The starting design was an 80-residue minibinder set against a YbaK/aminoacyl-tRNA synthetase-associated domain-containing protein. All structures and binding outcomes described here were predicted by computer, and none was measured in an assay.

Target sequence: MIMNIYQFLAEHSIEYERVDHPPVFTCEEAEQLVPPMPGTDTKNLLVRDKKGRRHFLVVLRYDTSVDLKSRARALGVSNLSFASSERLKKYLGIEPGAVSLLAIVNDIESAVEVILDADLWKARVLRCHPLVNTTTLAIRRSDIERLLRITGHRYTVLPVPKITRQDKEA

Starting binder sequence: MRNKFSGLPRLRRYSRFSQEAMGRRYRVEVFELANGDYVADVDGDPELATLIPGDEDPESYFEYHLSAFAQFNDEDFRRR

Backbone model:
């Protein structure tokens, strides 16, 4: 059952700034379409190990390219793959395009492990989607920590080498 | 193009479909591998060639994979 994210935030006194905007799918679109607000944009992905037994919600700065082999080594697992949309629905109750740290409130059994990129975790305020890509919330990092404690999720802050934008040149 | 997926032979084409992501349509051909996994050719682009775990449904895999790839690996993936 998908939890009402605003009811959750209110029940736990988690403050936020909110901006509504047209749908955004890329950082370029967000720069054009999202009004100015505090905080660092996040990128969120659900990955799984090769056996499909462990699932990780990896939260990164918006400008981070990801190397799943490097992340697998840092986590001590053999391989990582992106999860399917079926696994997104099963574990986080969301559709593709709506992946967000805030979806962790839907993981009632705490089955998903939370991995926070060290560079992101330097930010004092994080920008997250409240399970739709037409709204952005700015939430203090300390309140994100409280959210994770309330939902029963432990998290790991992981310093991992990153692929730079120059590595994308053909 | 270098073979980045173990070199296992393709057994047969498992499926062919179109997937829309980030305002762009991709043509996907999925082939079975001897070990039960799949490999996908996407628009003939070796950067998009993908190994799919055998316990995934290829169409559901690509609903998320393409949008995640565009968001995390190539911000110019969807050009206007």
């Amino acid at each position: 059952m998908i939890m009402n994210i605003y009811q959750f935030l209110a029940e736990h006194s988690i403050e936020y700034e909110r901006v509504d905007h047209p749908p955004v799918f890329t950082c370029e679109e967000a720069e054009q379409l999202v009004p100015p607000m505090p905080g660092t944009d996040t990128k969120n992905l659900l990955v799984r190990d090769k056996k499909g037994r462990r699932h990780f919600l990896v939260v990164l700065r918006y400008d981070t390219s990801v190397d799943l082999k490097s992340r697998a080594r840092a986590l001590g697992v053999s391989n990582l793959s992106f999860a399917s949309s079926e696994r997104l629905k099963k574990y986080l109750g969301i559709e593709p395009g709506a992946v967000s740290l805030l979806a962790i409130v839907n993981d009632i059994e705490s089955a998903v492990e939370v991995i926070l990129d060290a560079d992101l975790w330097k930010a004092r305020v994080l920008r997250c989607h409240p399970l739709v890509n037409t709204t952005t919330l700015a939430i203090r990092r300390s309140d994100i920590e409280r959210l994770l404690r309330i939902t029963g999720h432990r998290y790991t802050v992981l310093p991992v080498p990153k692929i730079t934008r120059q590595d994308k040149e053909a | 193009m270098r073979n980045k997926f173990s070199g296992l032979p393709r057994l047969r084409r498992y499926s062919r479909f179109s997937q829309e992501a980030m305002g762009r349509r991709y043509r996907v051909e999925v082939f079975e591998l001897a070990n039960g996994d799949y490999v996908a050719d996407v628009d003939g682009d070796p950067e998009l060639a993908t190994l799919i775990p055998g316990d995934e449904d290829p169409e559901s895999y690509f609903e998320y994979h393409l949008s995640a790839f565009a968001q995390f690996n190539d911000e110019d993936f969807r050009r206007r």

The binder's first helix lay across the target's strands. Its Tyr61, Tyr64, His65 and Ala68 gathered around target Phe82, with Ser60 and Glu63 meeting target Ser85 at one end, and Gln71 and Phe72 meeting target Lys43 at the other. In the preceding loop, binder Asp55 and Glu56 formed salt bridges with target Arg48 and Arg87. This design served as the current lead until a variant outranked it.

The substitution Tyr64Met had a loss in complex formation as its predicted consequence. The tyrosine had nestled among target Leu45, Phe82, Ser85, Leu88, Pro96 and Val99 and hydrogen-bonded to the backbone of Leu46. Methionine is hydrophobic but offers neither a ring nor a hydroxyl, which may be why the variant could not be placed reliably on the target.

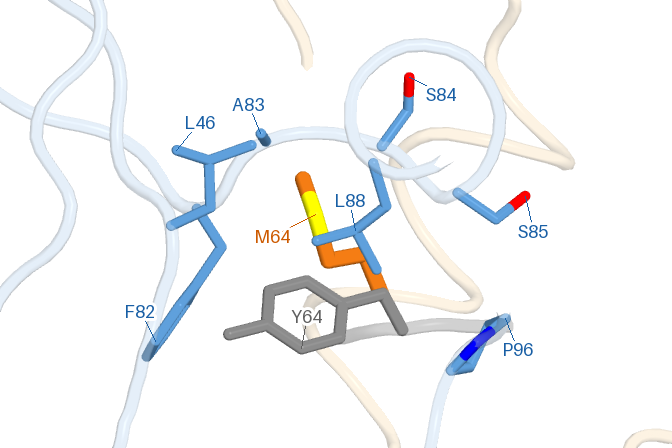
Tyr64Met, with the old side chain in gray, the new one in orange and target residues, including Leu46, Phe82 and Pro96, in blue. Throughout, dashed lines are the polar contacts of just the one model drawn; a bond that most other predictions lack is treated as absent in the text.

Modeling suggested that, upon Glu20Asp+Tyr64Asn, the binder lost affinity. Binder Glu20, on the first strand, had no stable contact, and the variant's position was uncertain. Putting a small amide in place of the well-surrounded tyrosine ring was the likelier cause, although this pair did not separate the two changes.

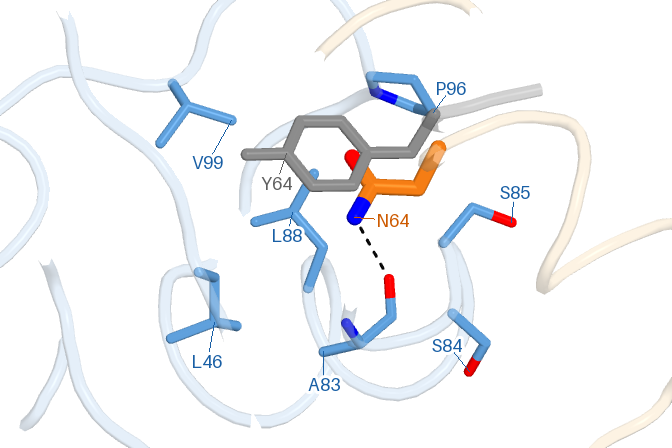
Tyr64Asn, shown with target residues including Leu46, Leu88, Pro96 and Val99.

The computed effect of Gln71Leu+Asn73Glu on binding, judged against the current lead, was a reduction. Binder Gln71 had made a backbone hydrogen bond to target Lys43, while Asn73, in the following loop, had no regular partner. Leucine could in principle keep a backbone bond, and no dependable arrangement emerged, so the contacts left this loss unexplained.

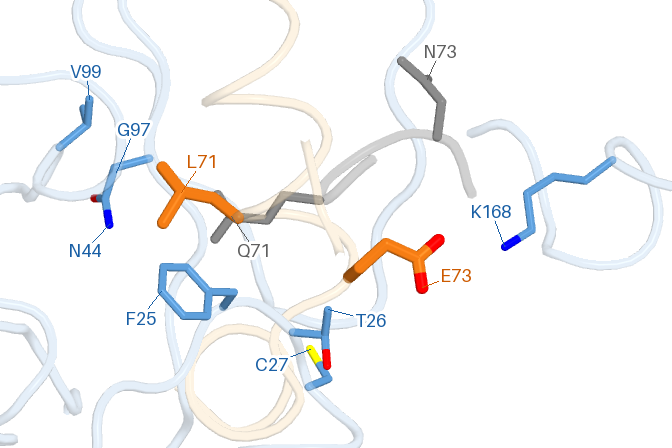
Gln71Leu+Asn73Glu, shown with target residues including Phe25, Asn44 and Val99.

With Tyr61Pro+Arg78Ile, predicted binding went down. Binder Tyr61 had leaned on target Phe82, whereas Arg78, in the second helix, had no lasting contact. Proline removes the aromatic ring and restricts the backbone, so it may have disturbed the first helix, but the complex was too uncertain to show this.

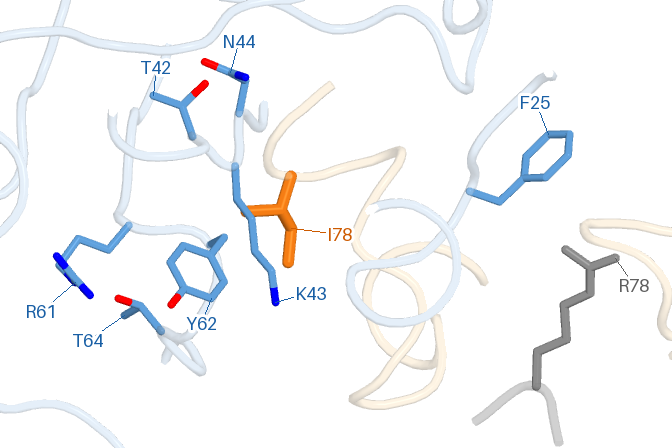
Arg78Ile, shown with target residues including Phe25, Lys43 and Tyr62.

For Glu63Tyr+Asn73Tyr, the expected consequence for complex formation was a loss. Binder Glu63 had hydrogen-bonded to target Ser85 and rested against Pro96, and the variant found no well-defined position. A bulky ring may fit poorly there, although the tyrosine at binder position 73 could also have contributed.

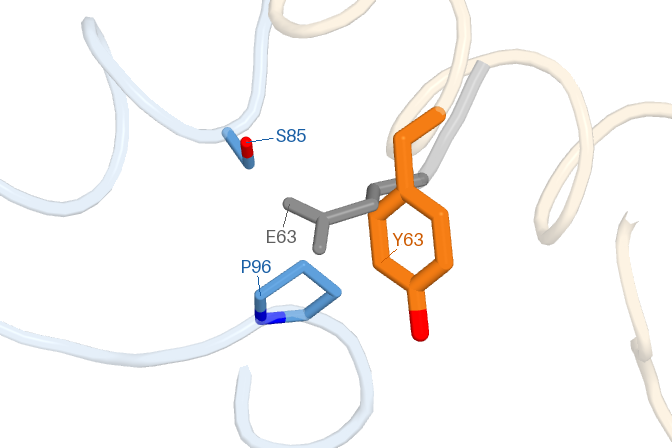
Glu63Tyr, shown with target Ser85 and Pro96.

Upon Asp57Tyr+Asn73Asp, the binder was modeled to lose affinity. Asp57, in the binder's acidic loop, had sat near the like charge of target Glu86. Removing that charge might have seemed helpful, but any benefit was apparently outweighed by the tyrosine or the new aspartate, neither of which could be located with confidence.

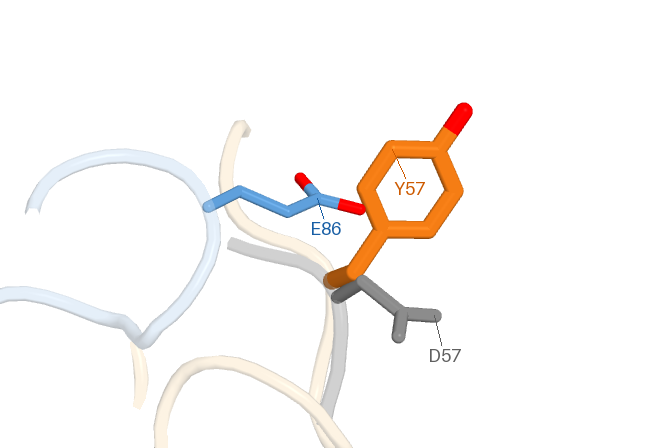
Asp57Tyr, shown with target Glu86.

The predicted effect of Asp57Leu alone was roughly neutral, and the starting design remained the current lead. This substitution also removed the charge near target Glu86, without yielding a reliable pose. That repulsion was therefore probably not a major limitation.

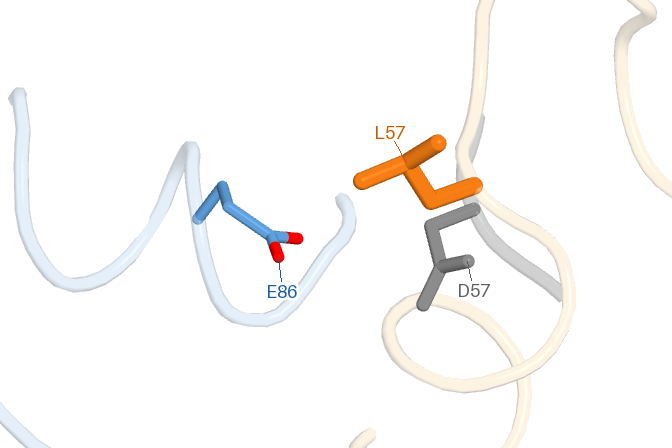
Asp57Leu, shown with target Glu86.

What happened to computed binding with Met22Ile+Tyr64Asp was that it fell. Binder Met22 had reached from a loop to target Phe25, and the variant had no clear placement. Aspartate at binder position 64 would bring a charge into a largely hydrophobic site, a plausible penalty, though the isoleucine's share was unknown.

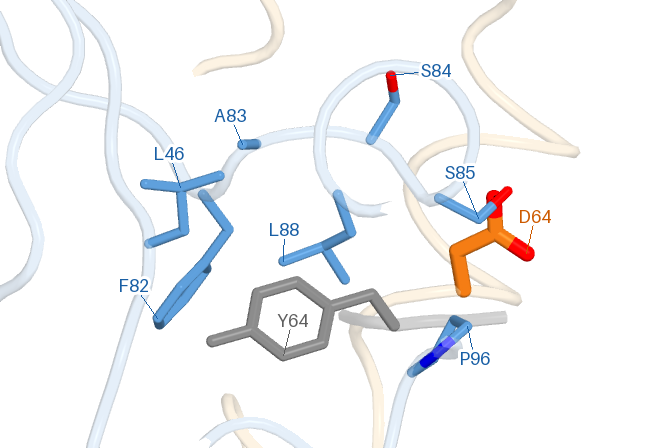
Tyr64Asp, shown with target residues including Leu46, Phe82 and Leu88.

The modeled consequence of Pro53Ser+Gln71Trp was a loss in complex formation. Binder Pro53, in the acidic loop, had lain against target Arg48, and binder Gln71 beside target Lys43. Serine may have loosened the loop, or tryptophan may have crowded the end of the helix. Without a trustworthy pose, these explanations could not be distinguished.

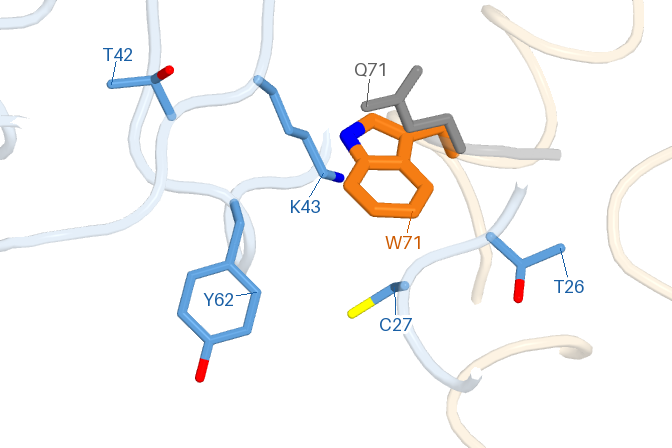
Gln71Trp, shown with target residues including Thr26, Lys43 and Tyr62.

Modeling indicated that Ser60Gln+Phe72Gln cost the binder affinity. Binder Ser60 had hydrogen-bonded through its backbone to target Ser85, and binder Phe72 had covered target Lys43, Leu45 and Leu60. The variant's position was unresolved, but glutamine could be too long for the first site and too polar for the second.

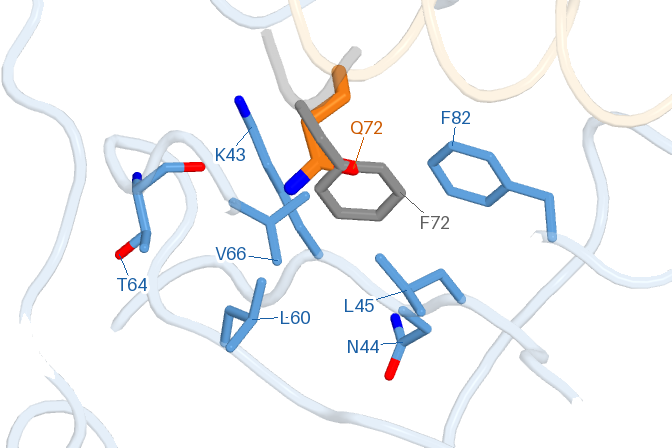
Phe72Gln, shown with target residues including Lys43, Leu45 and Leu60.

The effect of Phe72Leu+Asp76Tyr on predicted binding was a large improvement, and this variant became the current lead. The binder shifted. Its Leu72 now met target Leu45, Leu68 and Phe82 and made a backbone hydrogen bond to target Ser65, while its Gln71 gained contact with target Leu45. In the second helix, binder Asp76 had only grazed target Lys168, and the tyrosine found no consistent partner. The contacts suggested that leucine, smaller than phenylalanine but still hydrophobic, let the helix settle better onto the strands, although neither substitution was tested alone.

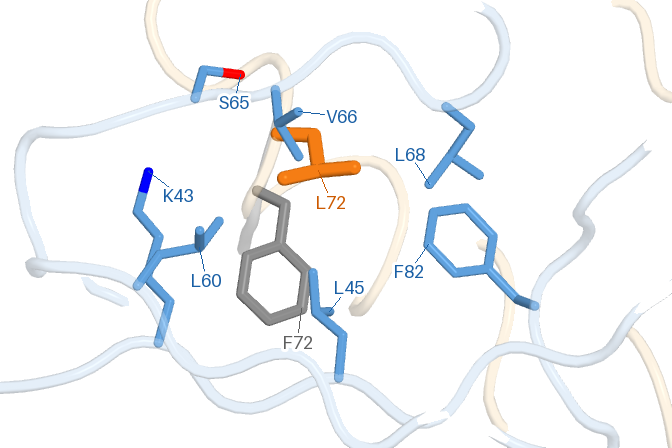
Phe72Leu, shown with target residues including Leu45, Ser65, Leu68 and Phe82.

With Ala21Phe+Asp74Pro, predicted binding went up, and both substitutions were carried forward. On the binder's first strand, Ala21 had made no stable contact, whereas phenylalanine reached target Phe25. In its second helix, Asp74 had brushed target Lys43, whereas proline rested on target Glu28. Binder Met22, Tyr61 and Tyr64 picked up packing against target Phe25, Phe82 and Ala83, respectively, while Leu72 lost touch with target Leu68. Broader nonpolar contact plausibly explained the gain, with credit going to the pair.

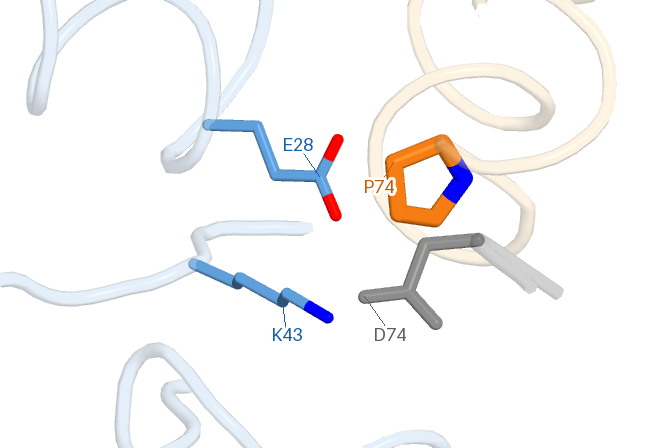
Asp74Pro, shown with target Glu28 and Lys43.

For Lys4Met+Ser60Met, the computed consequence was a large loss in complex formation. Binder Lys4, in a loop, had not engaged the target steadily, but Ser60 had hydrogen-bonded to target Ser85 and the backbone of Glu86. The variant could not be positioned confidently. Methionine, longer and without a hydroxyl, probably prevented this close approach to the start of a target helix, though it was not tested separately.

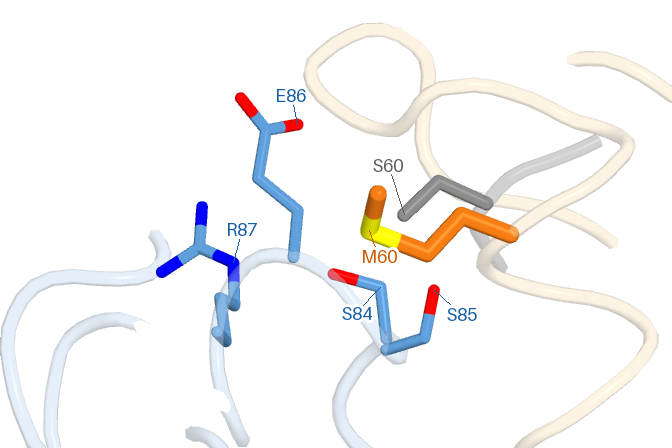
Ser60Met, shown with target Ser84, Ser85, Glu86 and Arg87.

Modeling suggested that, upon Glu56Met, the binder lost a great deal of affinity. The glutamate had formed salt bridges with target Arg48 and Arg87 and a hydrogen bond with Ser84. Methionine kept no stable contact, and the binder sat differently. Because the two side chains are similar in length, this single change pointed to the carboxylate as the important feature.

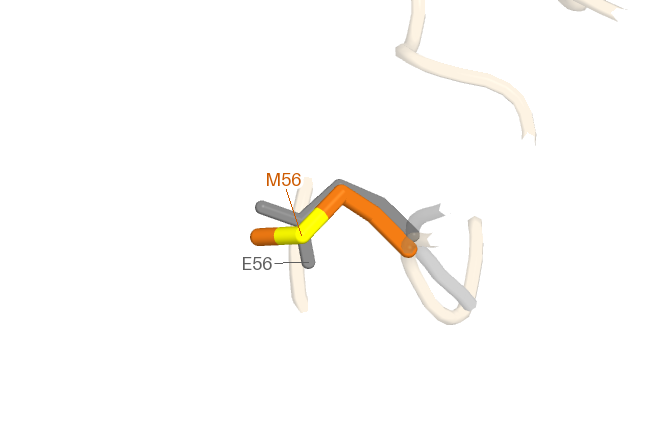
Glu56Met in close-up, with no target residue near enough to be drawn.

The predicted effect of Tyr64Asn alone, judged against the current lead, was a large reduction. The tyrosine had bonded to the backbone of target Leu46 and fitted among Phe82, Ala83, Leu88, Pro96 and Val99. Asparagine merely skimmed target Ser84 in an altered pose. It can form hydrogen bonds, but was presumably too short to reach that backbone or fill the site.

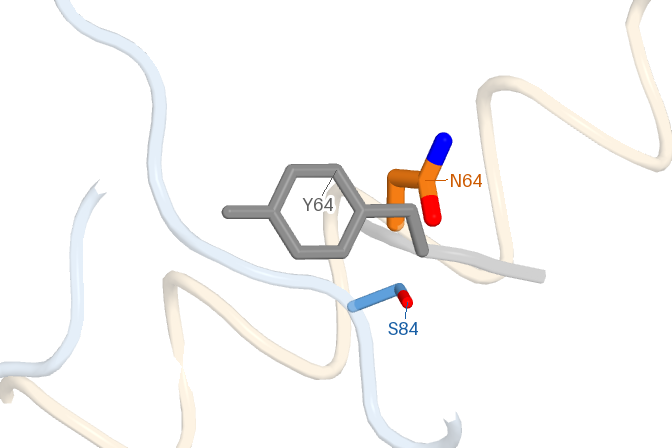
Tyr64Asn, shown with target Ser84.

With Met22Phe+Tyr64Asn, expected binding dropped sharply. Binder Met22 had touched target Phe25 and Glu29, and no reliable pose showed whether phenylalanine could do the same. Since the asparagine alone had caused a large predicted loss, the result showed only that the added ring did not compensate for it.

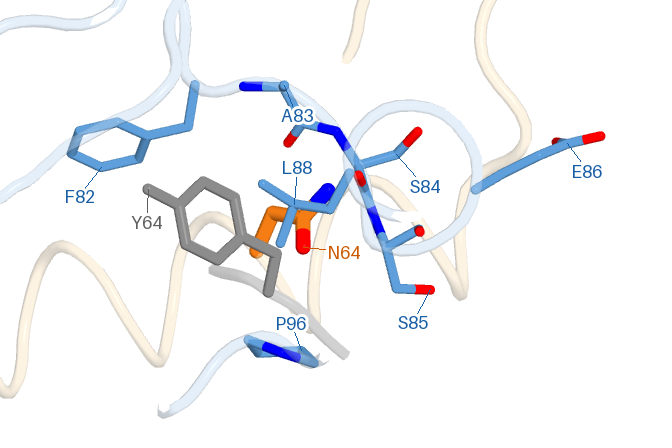
Tyr64Asn, shown with target residues including Phe82, Ala83, Leu88 and Pro96.

The consequence predicted for Pro53Ile+Ala68Gly was a large loss in complex formation. The binder adopted another pose, in which Ile53 lacked the proline's contact with target Arg48 and Gly68 scarcely reached target Phe82, where the alanine had packed. Both substitutions give the backbone more freedom, so either could have cost rigidity as well as contact.

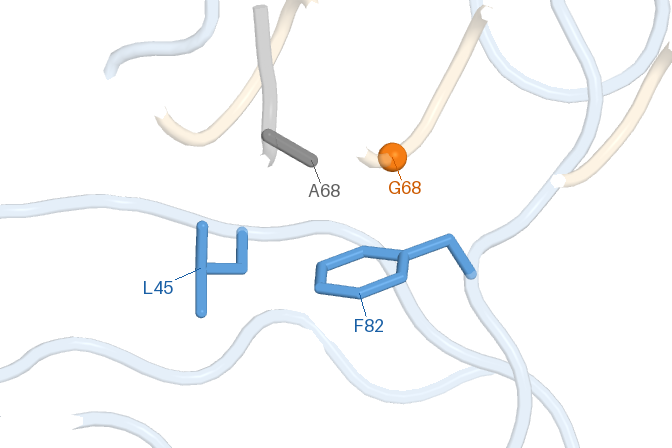
Ala68Gly, shown with target Leu45 and Phe82.

Modeling suggested that, upon Asp43Glu, the binder gained affinity, and this variant became the current lead. Neither side chain at this binder loop position made lasting contact with the target. Elsewhere, binder Ser60 rearranged its hydrogen bonds with target Ser85, binder Glu63 gained packing against target Pro96 while nearing the like charge of Glu95, and binder His65 parted from target Phe82. These changes did not clearly explain the gain, which may have been indirect.

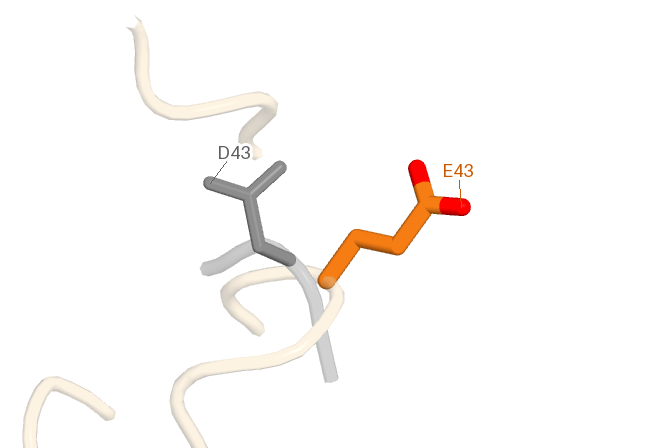
Asp43Glu in close-up, with no target residue near enough to be drawn.

The best design of the series thus carried Ala21Phe+Asp43Glu+Phe72Leu+Asp74Pro+Asp76Tyr. It ranked far above the starting design in predicted binding, and its interface was modeled with confidence.

Final binder sequence: MRNKFSGLPRLRRYSRFSQEFMGRRYRVEVFELANGDYVADVEGDPELATLIPGDEDPESYFEYHLSAFAQLNPEYFRRR

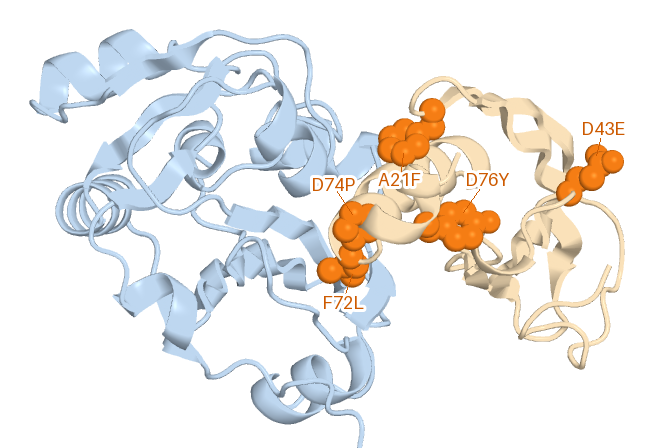
The whole final complex, with the target in pale blue, the binder in pale orange and the side chains that differ from the start as orange spheres.

Taken together, the predictions favored a binder helix fitted closely over target Leu45 and Phe82. Its central residue was Tyr64, which combined a ring for packing with a hydrogen bond to the target backbone. Binder Tyr61, Ala68 and Leu72 completed this face, the leucine having arrived together with Tyr76. Beside it, the predictions favored an acidic side chain at binder position 56, which joined Asp55 in facing target Arg48 and Arg87, and probably a small hydrogen-bonding residue at binder position 60. At the edge, they favored binder Phe21 and Pro74 as a pair against target Phe25 and Glu28, and away from the interface, glutamate over aspartate at binder position 43.

The predictions argued most directly against replacing binder Tyr64 with a smaller, nonaromatic side chain or removing the charge of Glu56. Less certainly, because the substitutions came in pairs, they disfavored added bulk at binder positions 60, 63 and 71, proline at 61, glycine at 68, a polar residue at 72 and the loss of proline at 53.